The starting design is an antibody Fv that sits against a largely helical patch of a MerR family transcriptional regulator from Betaproteobacteria.

Target: MNLQSTTAVWLNGDGVCQIEYLAEISGLSLDEIEDLIDNEVINPVDPAQSPRMFALEGVATAQMARRLRDDFLLDRHGLALALTLMRRVTQLESELQALRARAGRV

Starting Fv: VH: EVQLVQSGAEVKKPGESLKISCKGSGYTFTNYNIGWVRQMPGKGLEWMGIIAPFTSQIRYSPSFQGQVTISADKSITTAYLQWSSLKASDTAMYYCARFRLLLGPEYDILWGQGTLVTVSS VL: DIVMTQTPLSSPVTLGQPASISCRSSQSLVFSEDINDLSWLQQRPGQPPRLLIYEASNRASGVPDRFSGSGAGTDFTLKISRVEAEDVGVYYCMQYKQVNRTFGGGTKVEIK

All structures and binding outcomes here are predicted, and none is measured. HC and LC mark the antibody's heavy and light chains, each numbered sequentially rather than by an antibody scheme.

The HC gathers around target Asp71, Phe72 and Leu73, where a helix runs into a loop. CDR-H1 hydrogen-bonds to the Asp71 backbone, CDR-H2 covers Phe72 and Leu73, and CDR-H3 lies across Arg67, Leu68, Asp71 and Phe72. The LC meets a more polar stretch of the target, including Gln63, Arg66, Arg67 and Asp70.

## Mutant 1: LC K97R

LC Lys97, in CDR-L3, hydrogen-bonds through its backbone to target Arg66. With arginine here, computed binding goes up, and the mutant becomes the parent for the next substitution.

The backbone bond persists, while the positive side chain now lies close to the like charge of Arg66. Across the interface, HC Leu101 replaces HC Leu102 against target Asp71, and HC Arg100 loses its salt bridge to that residue. These contacts offer no clear explanation for the gain.

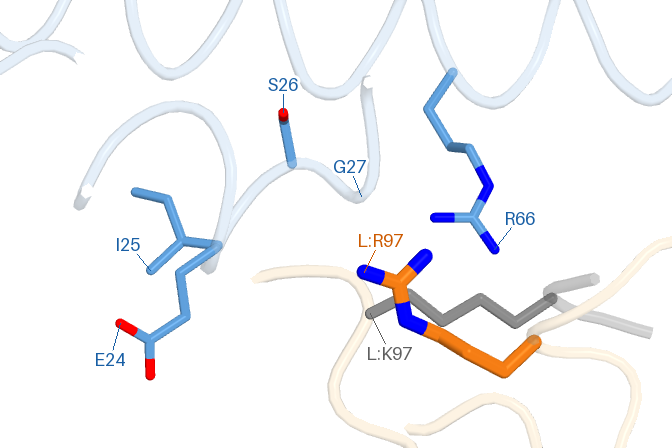
LC K97R, with the old side chain gray, the new one orange, and target residues including Ile25, Ser26 and Arg66 blue. Dashes in these pictures mark polar contacts in a single prediction; some don't hold up in repeat predictions, and the text doesn't count them.

## Mutant 2: HC F99L and LC D37E

HC Phe99, in CDR-H3, has no consistent contact with the target, while LC Asp37, in CDR-L1, pairs with target Arg67 in the current parent. The double substitution is expected to enhance affinity and is carried forward.

HC Leu99 also stays off the target, but LC Glu37 forms salt bridges with both Arg66 and Arg67. HC Arg100 regains target Asp71, and HC Leu102 takes over from HC Leu101 against Asp71 and Phe72. Glutamate's longer reach plausibly suits the adjacent arginines, although neither substitution can be credited alone.

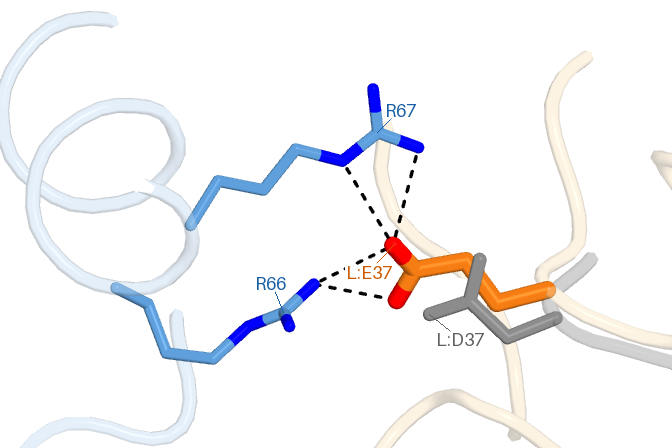
LC D37E beside target Arg66 and Arg67.

## Mutant 3: HC A52R

HC Ala52, in CDR-H2, rests its methyl group on target Leu73. The arginine mutant is predicted to bind far worse, so the parent stands.

Arginine lies against target Phe72, and HC Gln57 gains a hydrogen bond to the Leu73 backbone. However, HC Phe54 and Thr55 both lose their hold on Phe72, including the threonine's hydrogen bond. The long side chain probably crowds its neighbours off the target.

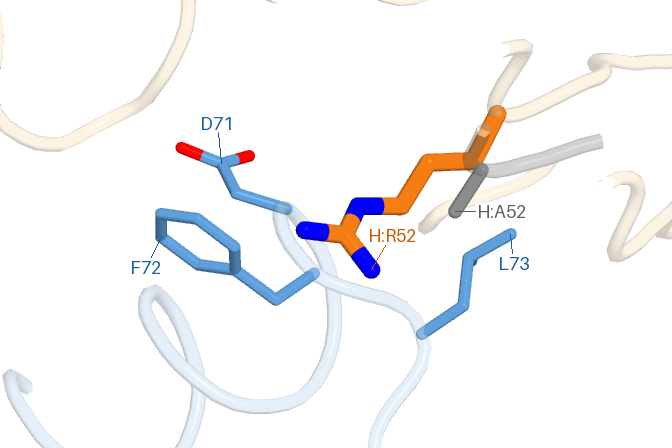
HC A52R with target Asp71, Phe72 and Leu73.

## Mutant 4: HC A52Y

The same alanine against target Leu73 now becomes tyrosine. Computed binding goes down, and alanine stays.

The ring touches target Phe72 and Leu73, and HC Leu102 picks up Leu68, yet HC Phe54 and Thr55 again let go of Phe72. Two chemically different large residues cause the same loss, which points to size as the problem.

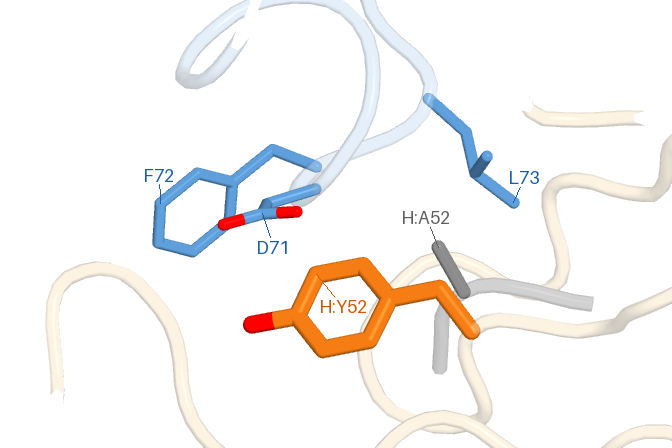
HC A52Y near target Asp71, Phe72 and Leu73.

## Mutant 5: HC L102H

HC Leu102, in CDR-H3, lies against target Asp71 and Phe72. Histidine is predicted to be tolerated, with no real gain, and is not adopted.

It contacts target Arg67 and Asp71, hydrogen-bonding to the latter through both side chain and backbone. HC Ala52 and Leu101 gain contact with target Phe72 as HC Leu103 loses it, and the HC Arg100 salt bridge disappears. The new polar bonds may simply offset what is given up.

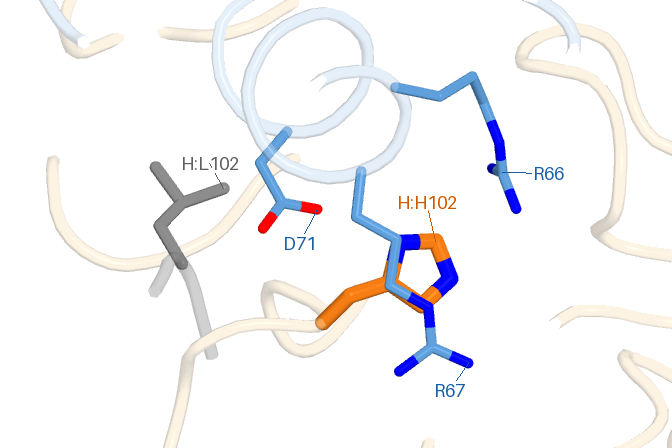
HC L102H with target Arg66, Arg67 and Asp71, the old binder superimposed on the new pose.

## Mutant 6: LC F31Y

LC Phe31, in CDR-L1, spreads across target Gln63, Met64 and Arg67, and its backbone hydrogen-bonds to Gln63. Tyrosine leaves computed binding about level, so the parent keeps phenylalanine.

All these contacts survive. The ring seems to do the work, and the added hydroxyl finds no partner on the target.

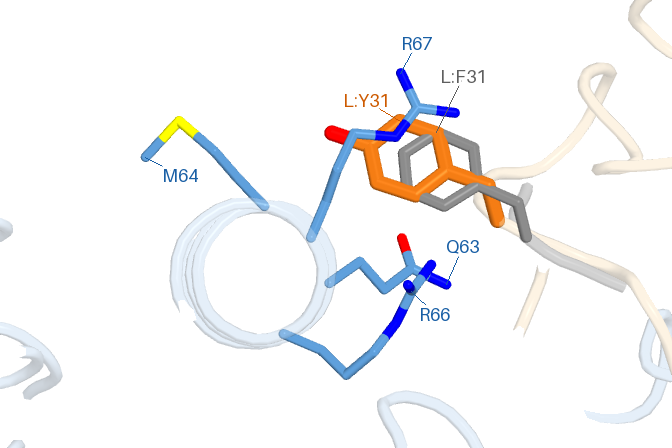
LC F31Y among target Gln63, Met64, Arg66 and Arg67.

## Mutant 7: LC V99W

LC Val99, in CDR-L3, sits against target Asp70 and Leu73. Tryptophan is predicted to be severely damaging and is dropped.

The indole touches the same residues and nothing is lost elsewhere, so the contacts do not explain the fall. Strain from fitting a large ring into a valine's space is one possibility.

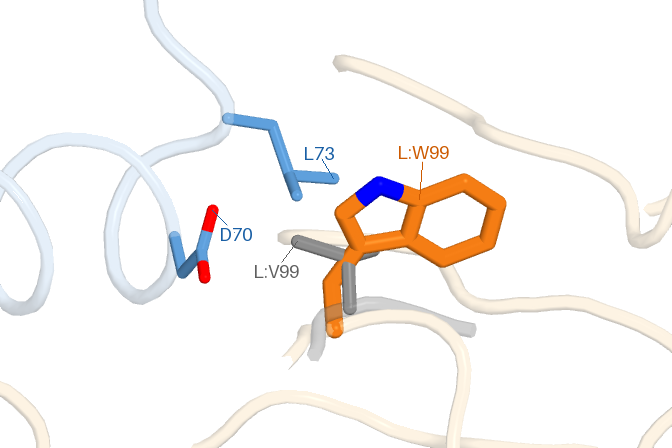
LC V99W next to target Asp70 and Leu73.

## Mutant 8: LC R97K

This substitution restores the original lysine. In the current parent, LC Arg97 hydrogen-bonds to the backbone of target Ile25, besides bonding through its own backbone to Arg66. The reversion is inferior by the score, and arginine remains.

Lysine keeps the Arg66 bond but loses Ile25, and HC Arg59 comes off target Leu73. Arginine's longer reach and extra hydrogen-bond donors may be worth more than the cost of approaching Arg66.

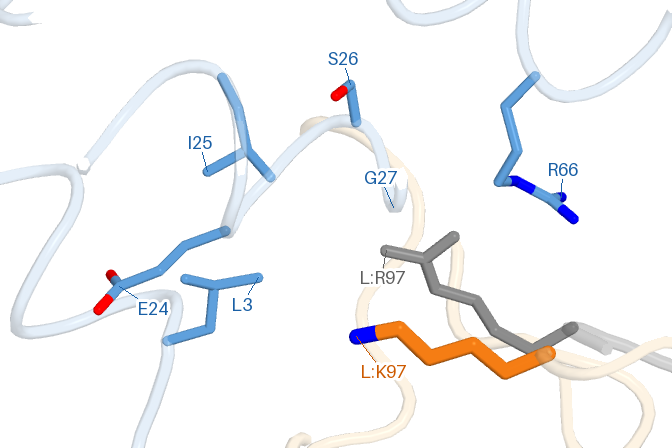
LC R97K with target residues including Glu24, Ile25, Ser26 and Arg66.

## Mutant 9: HC F54H

HC Phe54, in CDR-H2, makes an aromatic contact with target Phe72. Histidine is expected to reduce affinity and is not kept.

The smaller, more polar ring finds no stable contact. HC Thr55 also loses its packing and hydrogen bond with Phe72, and HC Arg59 leaves target Leu73. The phenyl ring probably helps seat the whole loop.

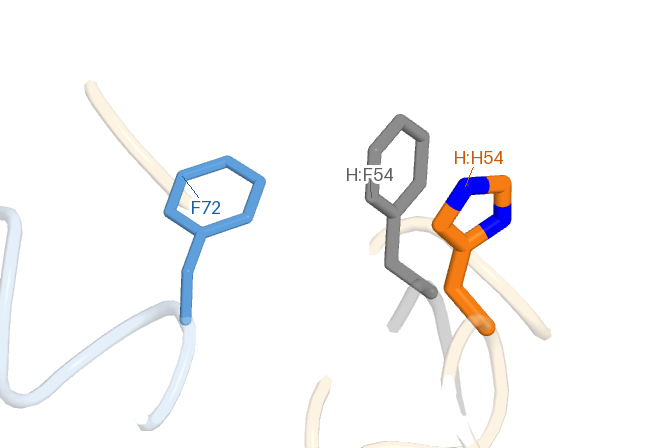
HC F54H beside target Phe72.

## Mutant 10: HC N33Y

HC Asn33, in CDR-H1, hydrogen-bonds to the backbone of target Asp71. With tyrosine, computed binding goes down sharply, and the parent is retained.

The mutant cannot be placed reliably on the target, so its contacts are unknown. A short amide probably fits this close approach to the backbone in a way that a bulky phenol cannot.

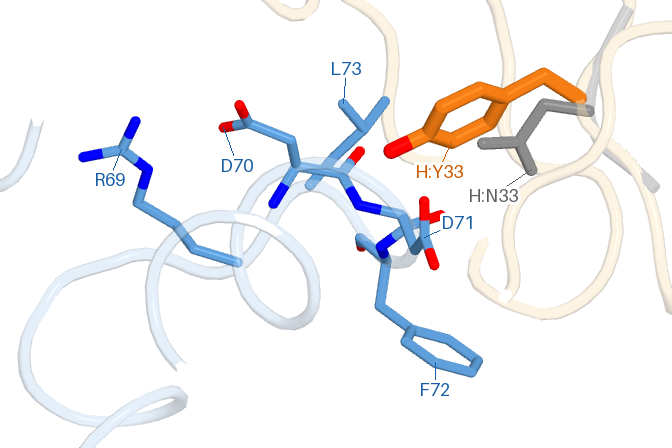
HC N33Y overlaid on the parent's pose, with target Arg69 through Leu73.

## Mutant 11: LC Y96W

LC Tyr96, in CDR-L3, only grazes target Arg66. The tryptophan mutant is predicted to bind about as well, and tyrosine stays.

The new ring just brushes target Arg67 instead. Neither aromatic engages the target much, which is probably why the exchange matters little.

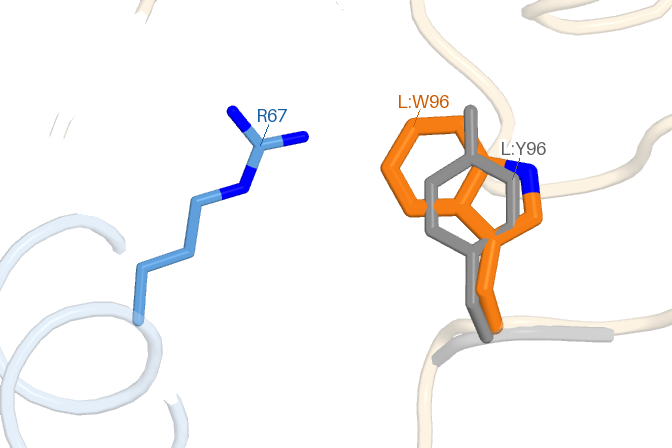
LC Y96W near target Arg67.

## Mutant 12: HC R100P

HC Arg100, in CDR-H3, forms a salt bridge with target Asp71 but also lies near the positive charge of target Arg67. Proline is predicted to be advantageous, and this mutant becomes the parent.

Proline makes only glancing contact with Asp71. The packing around it shifts: HC Leu101 settles onto Asp71 and Phe72, HC Ala52 reaches Phe72, and HC Leu102 and Leu103 leave that ring. Relief of charge repulsion, a stiffer loop, or both may outweigh the lost salt bridge.

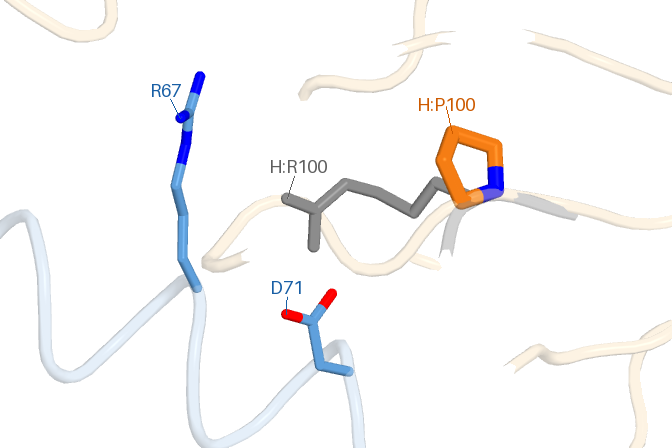
HC R100P with target Arg67 and Asp71.

## Mutant 13: HC T55V and LC F31N

HC Thr55, in CDR-H2, touches target Phe72 and hydrogen-bonds to its backbone, while LC Phe31 covers target Gln63, Met64 and Arg67. Together the substitutions are predicted to be damaging, and neither is kept.

HC Val55 still touches Phe72 but has no hydroxyl for the bond. LC Asn31 merely skims target Ile25, Gln63 and Arg66. CDR-H3 contacts also shift, with HC Leu102 losing a backbone hydrogen bond to target Arg67. Either substitution could account for the decline.

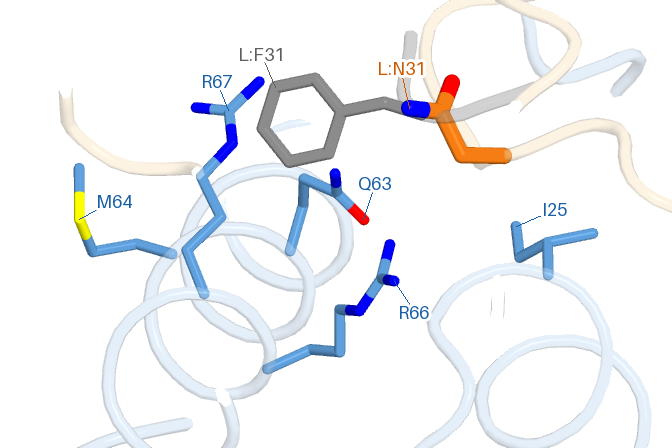
LC F31N among target Ile25, Gln63, Met64, Arg66 and Arg67.

## Mutant 14: LC F31T

LC Phe31, lying over target Gln63, Met64 and Arg67, now changes alone. The threonine mutant is predicted to bind worse, leaving the parent in place.

Threonine touches only Gln63, without the backbone hydrogen bond. LC Glu33 gains a salt bridge to target Arg67 and LC Asp34 a hydrogen bond to target Thr7, but HC Leu102 loses its bond to Arg67 and LC Arg97 its bond to target Ser26. The new polar contacts apparently cannot replace a broad aromatic face, consistent with the tolerance for tyrosine.

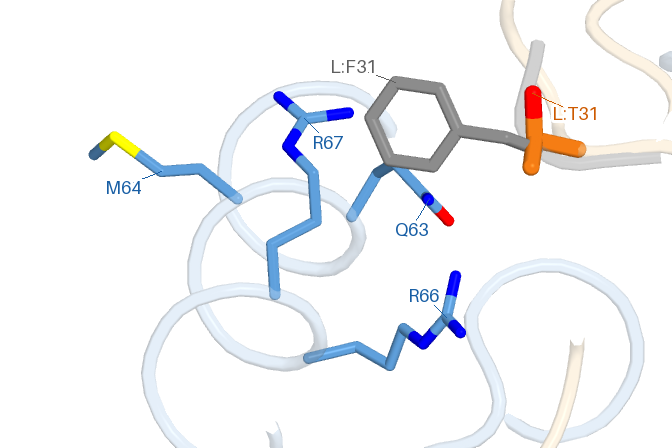
LC F31T with target Gln63, Met64, Arg66 and Arg67.

## Mutant 15: HC L103Y

HC Leu103, in CDR-H3, nestles against target Met64, Arg67 and Leu68, with its backbone bonded to Asp71. Tyrosine is about equal by the score and is not adopted.

It preserves the backbone bond and the contacts with Met64 and Leu68, while exchanging Arg67 for target Met86. Either large side chain seems able to cover this hydrophobic patch.

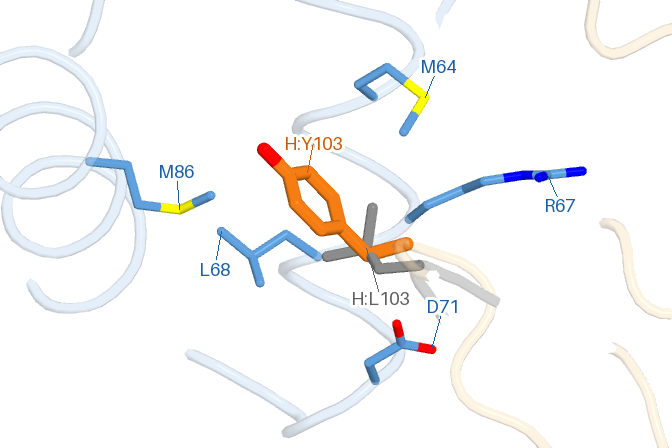
HC L103Y beside target Met64, Arg67, Leu68, Asp71 and Met86.

## What the predictions favor

The best design is mutant 12, which carries HC F99L and R100P with LC D37E and K97R. It is predicted to bind far better than the start, and its interface is modelled with confidence.

Final Fv: VH: EVQLVQSGAEVKKPGESLKISCKGSGYTFTNYNIGWVRQMPGKGLEWMGIIAPFTSQIRYSPSFQGQVTISADKSITTAYLQWSSLKASDTAMYYCARLPLLLGPEYDILWGQGTLVTVSS VL: DIVMTQTPLSSPVTLGQPASISCRSSQSLVFSEDINELSWLQQRPGQPPRLLIYEASNRASGVPDRFSGSGAGTDFTLKISRVEAEDVGVYYCMQYRQVNRTFGGGTKVEIK

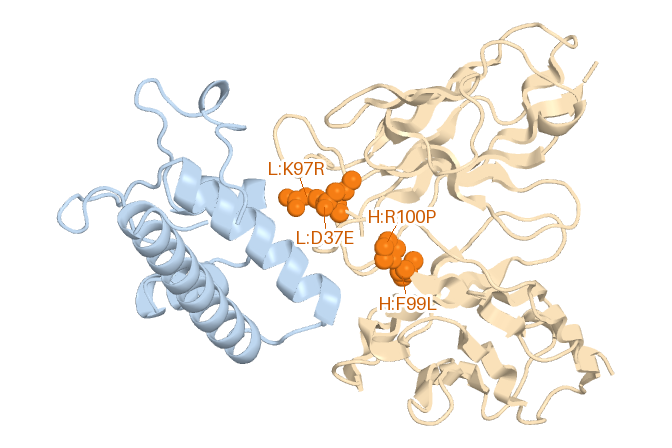
The final complex, with the target pale blue, the binder pale orange, and side chains that differ from the start as orange spheres.

The predictions favor a close hydrophobic fit around target Phe72 and Leu73. That means a small residue at HC 52, phenylalanine at HC 54 and a compact valine at LC 99, with HC Leu101 alongside. Hydrogen bonds to the target backbone come from the short polar side chains of HC Asn33 and Thr55, though the threonine is never changed alone. The backbone of HC 102 and 103 bonds to target Asp71, and either leucine or tyrosine at HC 103 covers Met64 and Leu68.

Around target Gln63 to Arg67, the models prefer an aromatic ring at LC 31 and arginine at LC 97, which reaches the target backbone at Ile25 and Ser26. Glutamate at LC 37 complements target Arg66 and Arg67, although its predicted benefit is seen only together with HC F99L. At HC 100, proline is favored over an arginine close to target Arg67.

The changes to avoid are bulky side chains at HC 33, HC 52 and LC 99, and smaller polar replacements for the rings at HC 54 and LC 31.